Designing a minibinder against an archaeal DjlA-type domain

The target is an archaeal co-chaperone DjlA N-terminal domain-containing protein.

Target sequence: MKFLFPNPVNQLSLEERKAHAELMVIIASIDGELVQEELAIIESMMGISMLHPEMRVDIRNMLTHPSNFDEVVSSLSGEGLKIALRDGALVAAVDGNYDKKELKILKSLAKLAGIDNKELSELFEWVEETWKQYKISDSILSIDQIS

Starting binder sequence: SEEERERKREIIEAFKELRRKAEERVKKAELKDLKRLKKEIKKEFERLKKKAKEEVEDKEFVERAYRRRLKDVLTMVAFQTMIKDVRQ

The two are predicted to dock like this:
């Protein structure tokens, strides 16, 4: 799925963009096997980030052998951490199940990025509102009436 | 039949109303109650699905109507859980 607005991930170095994608896999896979919606978001993110084909293969291989969280985040700048936090929150919410492991990772990422709990909760409210707005567009176009 | 089409419309409206009420309950709930509320909502959706399947021939229509609206509510439970967990 193509996002309407430019994603600031494209302003990161190639190595940071790879680390960003690795972190999305870690978040999406922390509570078990990926659902199709999460895989689609990861594939879309790799395309938006313009990762080399070899890097995309590496990211896909992480689905069975995830990289270490501490190692991945060490490659990200302060801005890279903030971008990863936003995108990670979106990934974590996709399957509609709350998992404390995902929240723990997001809290760790927020701490590293200098984001306090108030800001983090505001980000989660933004994620919920964004999802609601997307659902409204489906209703306007009668997409949700397909049975 | 024309009666089946009207029954399908009524079924969708019933699922939409159940979704709306469930979403209000989820937004107002405290963190400690969200797991229990999630289970209650799943049971309510299951009951409506079983009743609706008795009213139409197209059982797959009912299954799709059920899944789409229940998924919306479960997604909101996840968001509200994360929001409320962070705030405590």
């Amino acid at each position: 799925m193509k996002f309407l607005f430019p994603n600031p991930v494209n302003q990161l170095s190639l190595e940071e963009r790879k680390a960003h994608a690795e972190l999305m896999v870690i978040i999406a896979s922390i509570d078990g096997e990926l659902v199709q919606e999460e895989l689609a978001i990861i594939e879309s993110m790799m395309g938006i980030s313009m990762l080399h084909p070899e890097m995309r293969v590496d990211i896909r291989n992480m689905l069975t052998h995830p990289s270490n969280f501490d190692e991945v985040v060490s490659s990200l700048s302060g801005e890279g951490l903030k971008i990863a936090l936003r995108d990670g929150a979106l990934v974590a919410a996709v399957d509609g199940n709350y998992d404390k492991k995902e929240l723990k990772i997001l809290k760790s990422l927020a701490k590293l990025a200098g984001i306090d709990n108030k800001e983090l909760s505001e980000l989660f409210e933004w994620v919920e509102e964004t999802w609601k707005q997307y659902k409204i567009s489906d209703s306007i176009l009668s997409i949700d009436q397909i049975s | 039949s024309e009666e089946e089409r009207e029954r399908k419309r009524e079924i969708i409206e019933a699922f939409k109303e159940l979704r709306r009420k469930a979403e209000e309950r989820v937004k107002k709930a405290e963190l400690k109650d969200l797991k229990r509320l999630k289970k209650e909502i799943k049971k309510e959706f299951e009951r409506l699905k079983k009743k609706a399947k008795e009213e139409v021939e197209d059982k797959e229509f009912v299954e799709r109507a059920y899944r789409r609206r229940l998924k919306d509510v479960l997604t909101m439970v996840a968001f509200q859980t994360m929001i409320k967990d962070v705030r405590q």

Every structure here is a computer model, and every effect on binding is predicted from those models rather than measured.

1. Is the binder mutant Arg68Ser+Ala78Asn predicted to improve on our reference, the starting design? Both sites lie on the binder's third helix. Arg68 hydrogen-bonds to the backbone of target Ile143 and Asp144 and touches Ile146, while Ala78 rests against the target loop at Gly96 and Asn97. No, the two are roughly equal, and the reference stays. Ser68 only grazes target Asp144, but Asn78 bonds to the Gly96 backbone and meets Tyr98, so gain and loss may cancel.

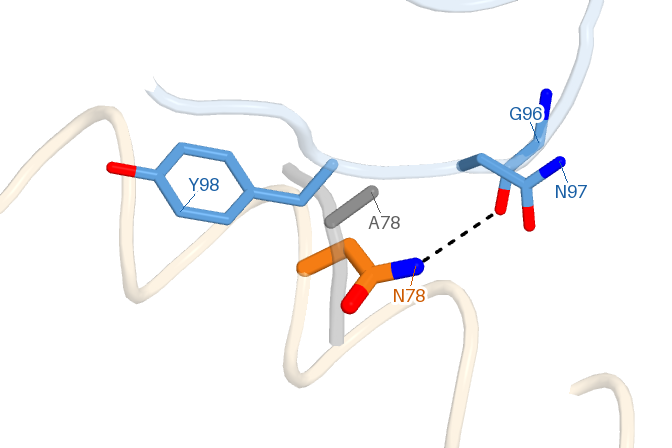
Ala78Asn beside target Gly96, Asn97 and Tyr98, with the old side chain gray, the new one orange and target residues blue. Dashes in these pictures mark polar contacts in a single prediction; a bond that most other predictions lack is treated as absent in the text.

2. Is predicted binding enhanced by Arg64Tyr+Ile83Glu? Arg64 bonds to the backbone of the target's last residue, Ser147, and Ile83 lies against target Phe124 and Glu125. No, it is greatly diminished. The model cannot place this mutant reliably, so there are no new contacts to read. Putting a carboxylate beside an aromatic ring and another acid is a plausible cause, though Tyr64 may contribute.

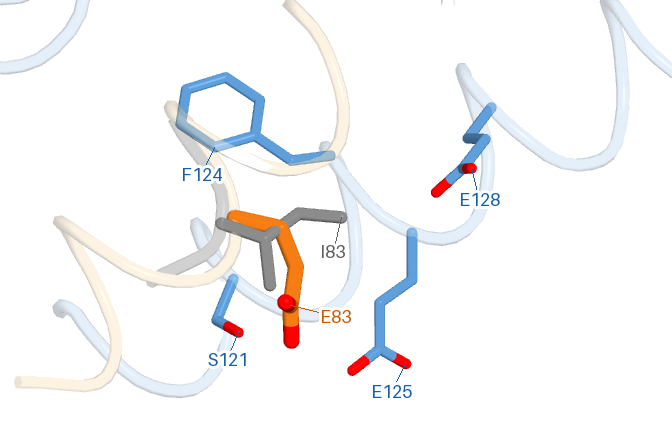
Ile83Glu with target Ser121, Phe124, Glu125 and Glu128.

3. How does modelled binding shift, if at all, with Leu74Arg+Val86Ile? Leu74 just brushes target Gly96, and Val86 sits among target Asn117, Leu120, Ser121 and Phe124. It does not shift appreciably, so neither substitution is kept. Arg74 remains marginal, and Ile86 adds target Leu103 to valine's neighbors. This site seems to accept a slightly larger branched side chain without rewarding it.

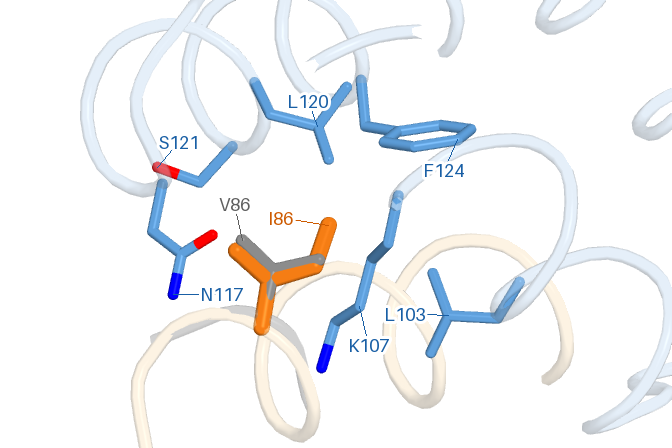
Val86Ile among target Leu103, Asn117, Leu120, Ser121 and Phe124.

4. Is Arg68Gly+Phe79Lys a predicted upgrade or downgrade? Arg68 holds the target's C-terminal tail, and Phe79 nestles among target Ala93, Val127, Glu128 and Trp131. A severe downgrade, with no trustworthy bound arrangement. Lysine would bring a charge into a largely nonpolar pocket, and glycine may loosen the helix. Since mutant 1 tolerates losing Arg68, suspicion falls more on Lys79.

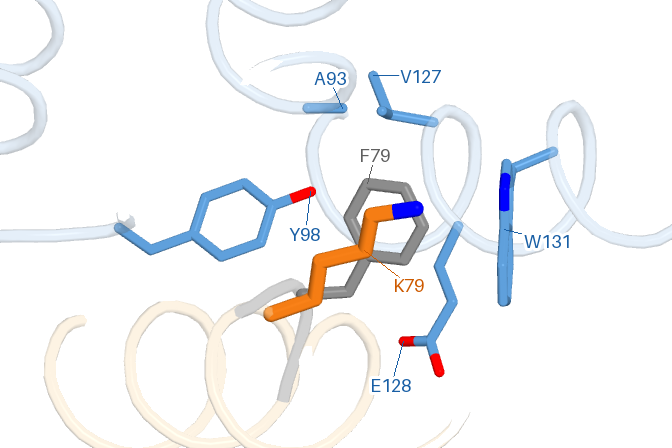
Phe79Lys with target Ala93, Val127, Glu128 and Trp131.

5. Is Arg64Asn+Asp72Phe expected to let the binder engage more strongly? Arg64 reaches target Ser147, while Asp72 touches target Trp131 and forms a salt bridge with Lys135. No, about as strongly, and the reference holds. Asn64 finds no lasting partner, and Phe72 lies against target Trp131 and Lys135. Nonpolar contact perhaps makes up for the lost charge pair.

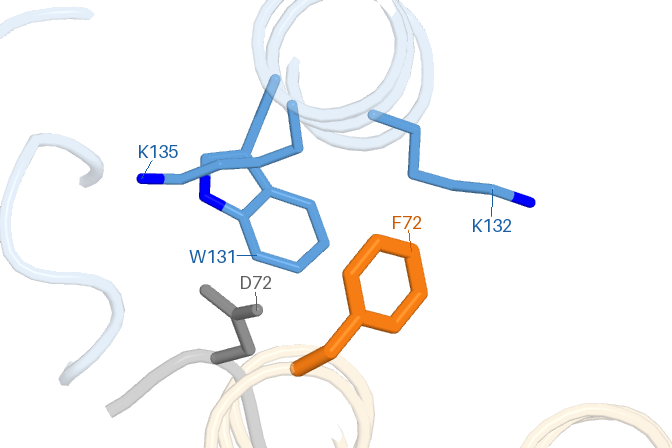
Asp72Phe near target Trp131, Lys132 and Lys135.

6. Does the model have the binder binding better with Arg68Ala+Arg87Glu? Arg68 bonds to the target's tail, and Arg87 touches target Ser121 and pairs with Glu125. No, worse. Ala68 scarcely reaches target Ser147. Glu87 hydrogen-bonds to target Ser121 but puts its negative charge close to Glu125, and this switch from attraction to repulsion is the likelier cost.

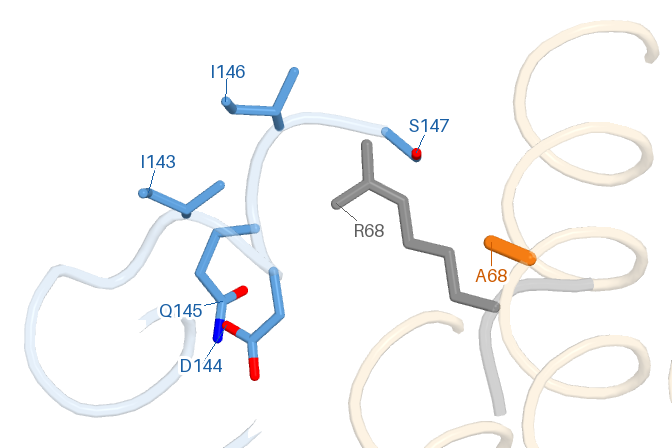
Arg68Ala beside the target tail from Ile143 to Ser147.

7. Should we predict an improvement from Lys71Tyr+Phe79Leu? Lys71 makes a salt bridge with target Glu37, and Phe79 fills the pocket beside target Trp131. No, the result is roughly equal, and both are dropped. Tyr71 hardly meets target Glu37, while Leu79 keeps Ala93, Val127 and Glu128 but loses Trp131. Leucine preserves the nonpolar character, and new contacts from the binder's first helix to target Asp144 and Gln145 may offset the losses.

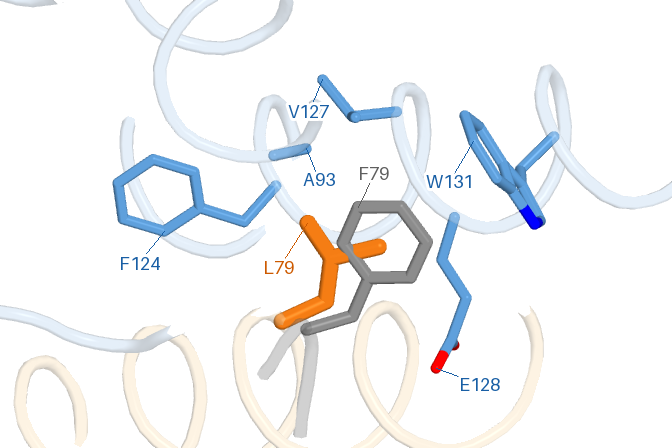
Phe79Leu with target Ala93, Val127, Glu128 and Trp131.

8. Does Thr75Val alone enhance computed binding? Thr75, midway along the third helix's binding face, touches target Gly96 and Trp131. Yes, it is enhanced, and this mutant becomes the reference. Val75 sits against target Ala93 and Trp131, and binder Lys71 gains a bond to the target Val94 backbone. Valine has threonine's shape with a methyl replacing the hydroxyl, so it probably fits the same space without the cost of burying a polar group.

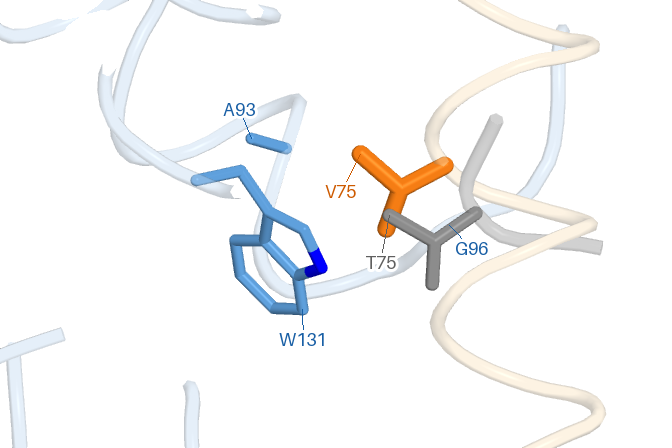
Thr75Val with target Ala93, Gly96 and Trp131.

9. Which way, if any, does Arg68Lys move predicted binding? In the new reference, Arg68 pairs with target Asp138, touches Asp144 and bonds to the Ser147 backbone. It does not really move, and arginine stays. Lys68 retains only the salt bridge to target Asp138, which suggests that arginine's other tail contacts are worth little.

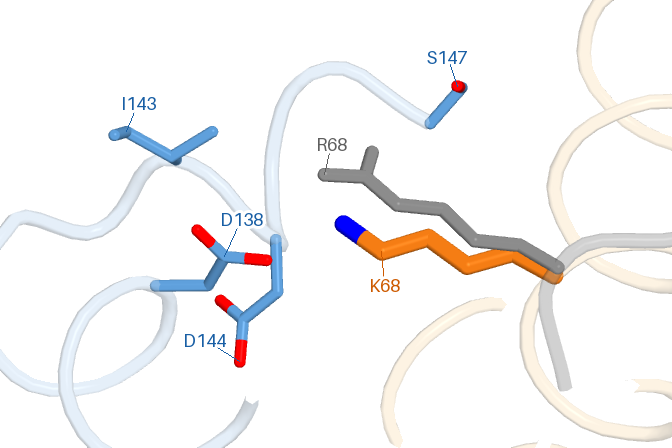
Arg68Lys with target Asp138, Asp144 and Ser147.

10. Does the model make Phe61Leu+Leu74Asn an upgrade or a downgrade? Phe61 leans on target Ile146 and Ser147, and Leu74 on target Gly96. An upgrade, and both substitutions enter the reference. Leu61 has no persistent target contact, and Asn74 still adjoins Gly96, so the local contacts do not explain the gain. A small reseating of the helix might, since binder Ala78, Phe79 and Val86 pick up target Ala93, Leu90 and Leu120, respectively.

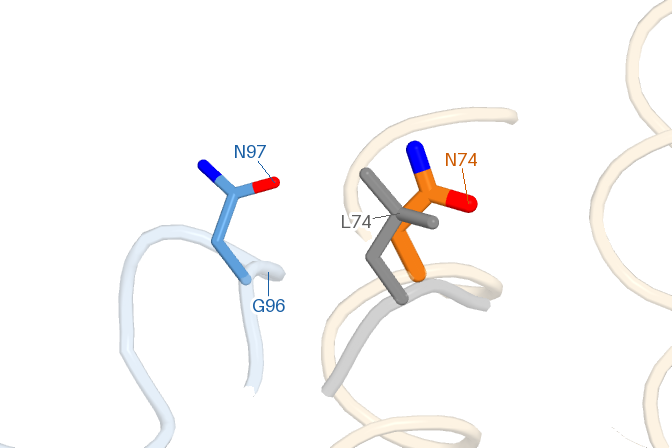
Leu74Asn beside target Gly96 and Asn97.

11. Will Glu13Gly+Arg87Tyr strengthen the modelled engagement? Glu13, on the first helix, only skims target Gln145, whereas Arg87 hydrogen-bonds to target Ser121 and pairs with Glu125. No, it becomes much weaker. Gly13 makes no stable contact, and Tyr87 lies along target Asn117, Lys118 and Ser121, without the salt bridge. Binder Asp85 also loses its pairing with target Lys107. As in mutant 6, removing the positive charge at 87 looks costly, although glycine could also destabilize its helix.

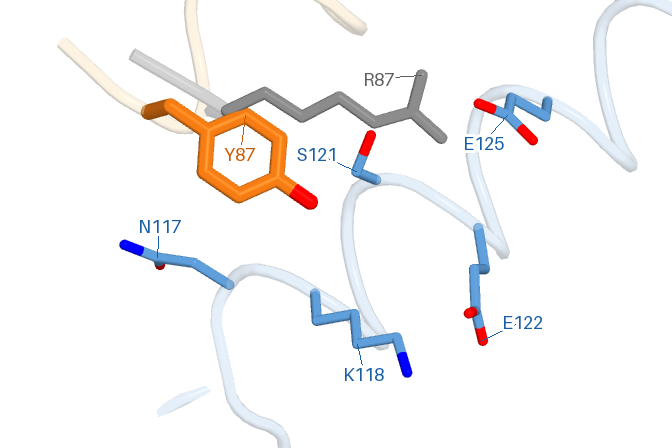
Arg87Tyr with target Asn117, Lys118, Ser121 and Glu125.

12. Is the binder predicted to bind better with Leu61Phe+Val75Ile? Leu61 stands clear of the target, and Val75 contacts target Val94, Gly96 and Trp131. No, worse. The restored Phe61 touches target Ser147, and Ile75 meets Ala93, Gly96 and Trp131, but binder Ala78 and Phe79 lose target Ala93 and Leu90. The extra carbon at 75 may prop the helix away, though the reversal at 61 could matter too.

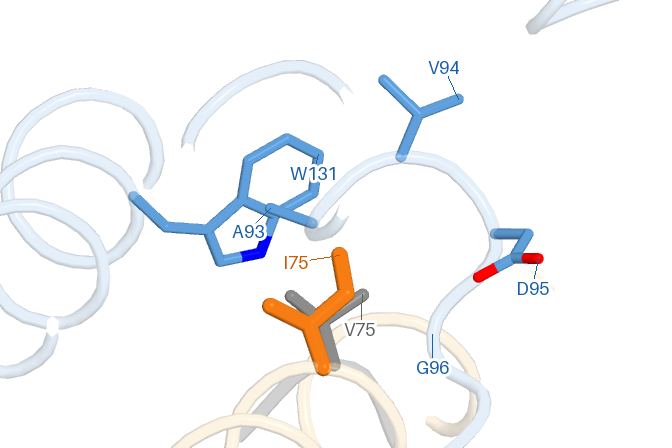
Val75Ile with target Ala93, Val94, Gly96 and Trp131.

13. Would Asp72Ser+Gln80Ile be a computed improvement on the reference? Asp72 touches target Trp131 and pairs with Lys135, and Gln80 hydrogen-bonds to target Glu128. No, it is a long step backward. Ser72 and Ile80 make only glancing contact with those charged partners, and binder Met82 loses target Leu103. Unlike phenylalanine in mutant 5, serine offers little surface in exchange for the salt bridge, and isoleucine's side chain cannot hydrogen-bond. Either loss, or both, may be responsible.

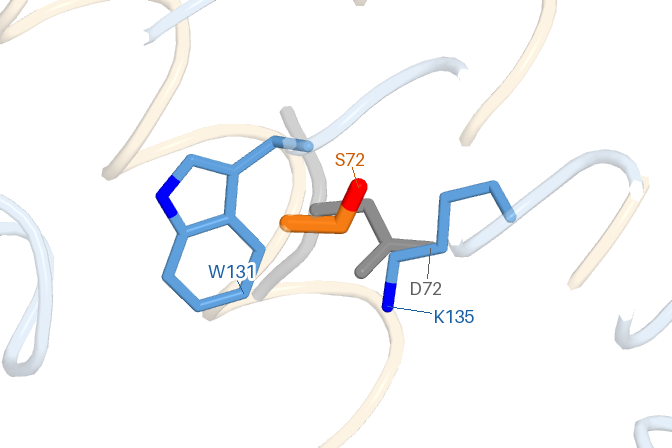
Asp72Ser near target Trp131 and Lys135.

14. Is binding expected to be enhanced by Val75Ile+Asp85Glu? Val75 sits beside target Val94, Gly96 and Trp131, while Asp85 bonds to target Tyr98, touches Leu103 and pairs with Lys107. No, it is diminished. Ile75 again trades target Val94 for Ala93, and binder Ala78 again loses Ala93. Glu85 keeps the bond to target Tyr98 but misses Lys107, so the right charge on a longer side chain may not be enough. Neither substitution is tested alone.

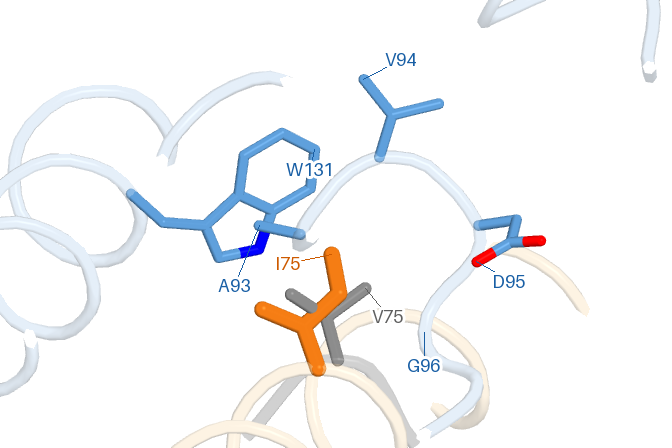
Val75Ile beside target Ala93, Val94, Asp95, Gly96 and Trp131.

15. What shift, if any, is predicted for Lys27Trp+Met82Phe? Lys27, on the first helix, has no regular target contact, and Met82 fits among target Tyr98, Leu103 and Phe124. The shift is downward. Trp27 stays off the target and Phe82 keeps methionine's neighbors, so these contacts alone give no explanation. A rigid ring may fit less comfortably than flexible methionine, disturbing the helix, as binder Asp72 also loses its salt bridge to target Lys135.

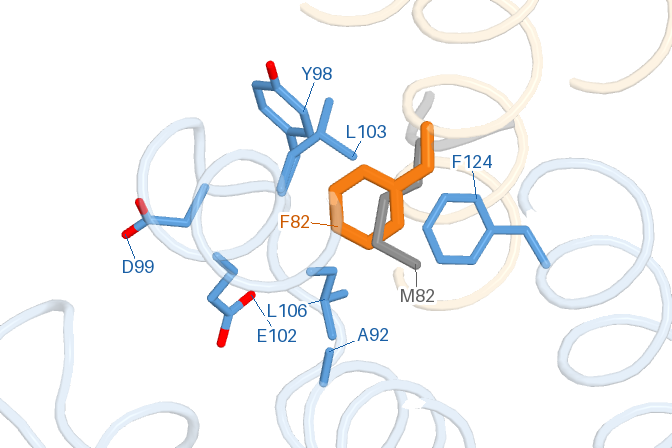
Met82Phe among target Tyr98, Leu103 and Phe124.

16. Upgrade or downgrade: what is the prediction for Arg68Ser+Thr81Ser? Arg68 by now merely touches target Asp144, and Thr81 rests on target Tyr98. An upgrade, and this is the new reference. Ser81 keeps that contact, while Ser68 and binder Ala65 meet target Ile146. Binder Lys16 and Arg64 gain hydrogen bonds to target Ser139 and the Gln145 backbone. A smaller residue at 68 may let the tail settle closer, but Ser68 brought no net gain in mutant 1, so the credit belongs to the pair.

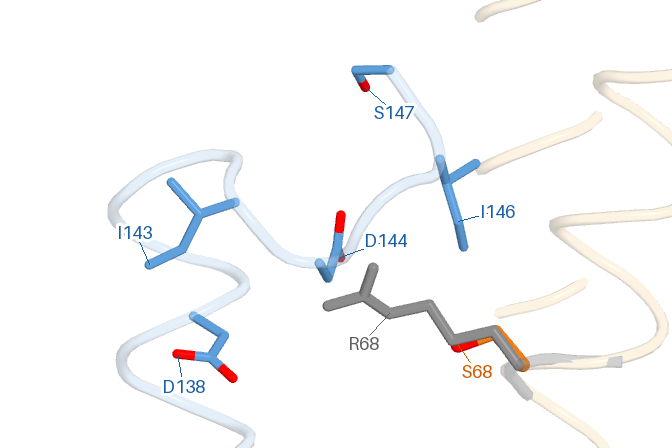
Arg68Ser with target Asp138, Asp144, Ile146 and Ser147.

17. Will the modelled binder engage more strongly with Ala65Leu+Phe79Leu? Ala65 touches target Ile146, and Phe79 spans target Leu90, Ala93, Val127, Glu128 and Trp131. No, less strongly. Leu65 only grazes target Asp144 and Gln145, and the tail-side bonds from binder Lys16 and Arg64 disappear. Leu79 gains target Phe124 but loses Leu90 and Trp131. Because mutant 7 tolerates Leu79, crowding at 65 is a reasonable suspect, though the ring may matter more in this reference.

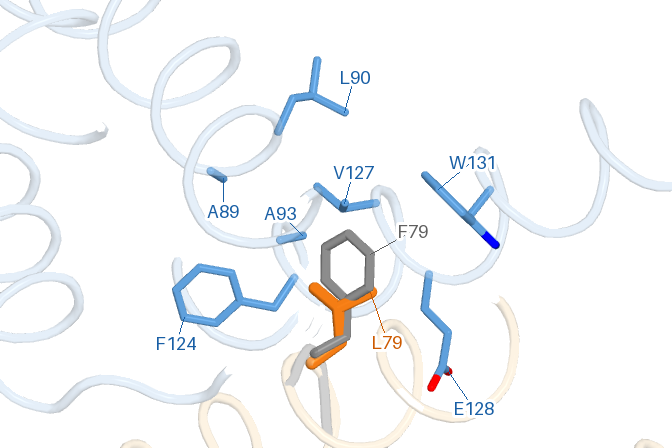
Phe79Leu with target Leu90, Ala93, Phe124, Val127 and Trp131.

18. Does the binder bind better in the model with Val75Phe+Asp85Glu? Val75 touches target Val94 and Trp131, and Asp85 links target Tyr98, Leu103 and Lys107. No, far worse. Phe75 reaches target Ala93, Val127, Glu128 and Trp131, all neighbors of binder Phe79, while binder Ala78 loses target Ala93 and Gly96. Glu85 again misses target Lys107. The fall is steeper than with isoleucine in mutant 14, which fits overcrowding at 75, although the references differ.

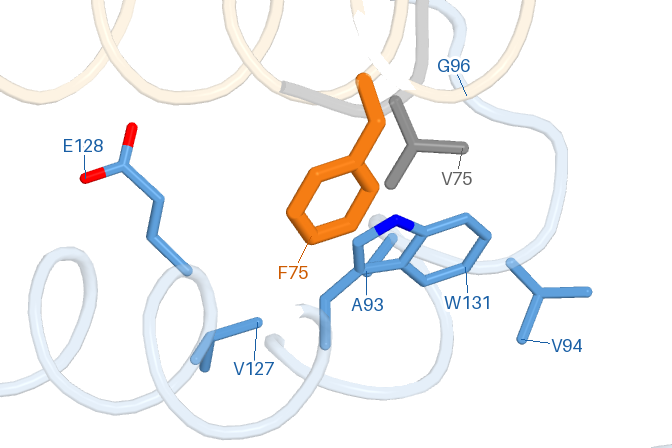
Val75Phe with target Ala93, Val127, Glu128 and Trp131.

The best design is therefore mutant 16, carrying Phe61Leu+Arg68Ser+Leu74Asn+Thr75Val+Thr81Ser. It has a confidently modelled interface and is predicted to bind far better than the starting design.

Final binder sequence: SEEERERKREIIEAFKELRRKAEERVKKAELKDLKRLKKEIKKEFERLKKKAKEEVEDKELVERAYRSRLKDVNVMVAFQSMIKDVRQ

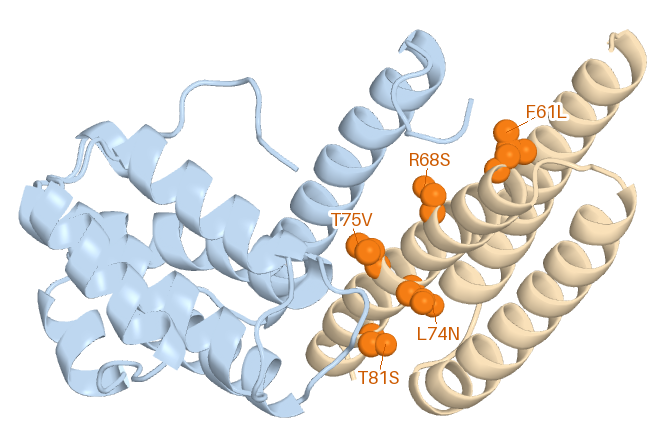
The whole final complex, with the target pale blue, the binder pale orange and side chains that differ from the start as orange spheres.

So what does this target want? The predictions favor a helix with a closely fitted nonpolar face. Binder position 75 wants a compact hydrophobic residue against target Trp131, and valine there is the only gain traced to a single substitution. Position 79 wants a hydrophobe in the pocket by target Ala93 and Val127, with phenylalanine the safer choice. Binder Met82, Ile83 and Val86 complete the face around target Phe124.

Around that core, the models favor keeping binder Arg87 for target Glu125, Asp85 for target Tyr98 and Lys107, and Gln80 for target Glu128. Binder position 72 appears to need either an acid for target Lys135 or enough surface to replace it. Small residues at binder 65 and 68 seem to suit target Ile146. The things to avoid, inferred mostly from paired substitutions, are charges at 79 or 83, an acid or aromatic ring at 87, a longer acid at 85, and extra bulk at 65, 75 or 82.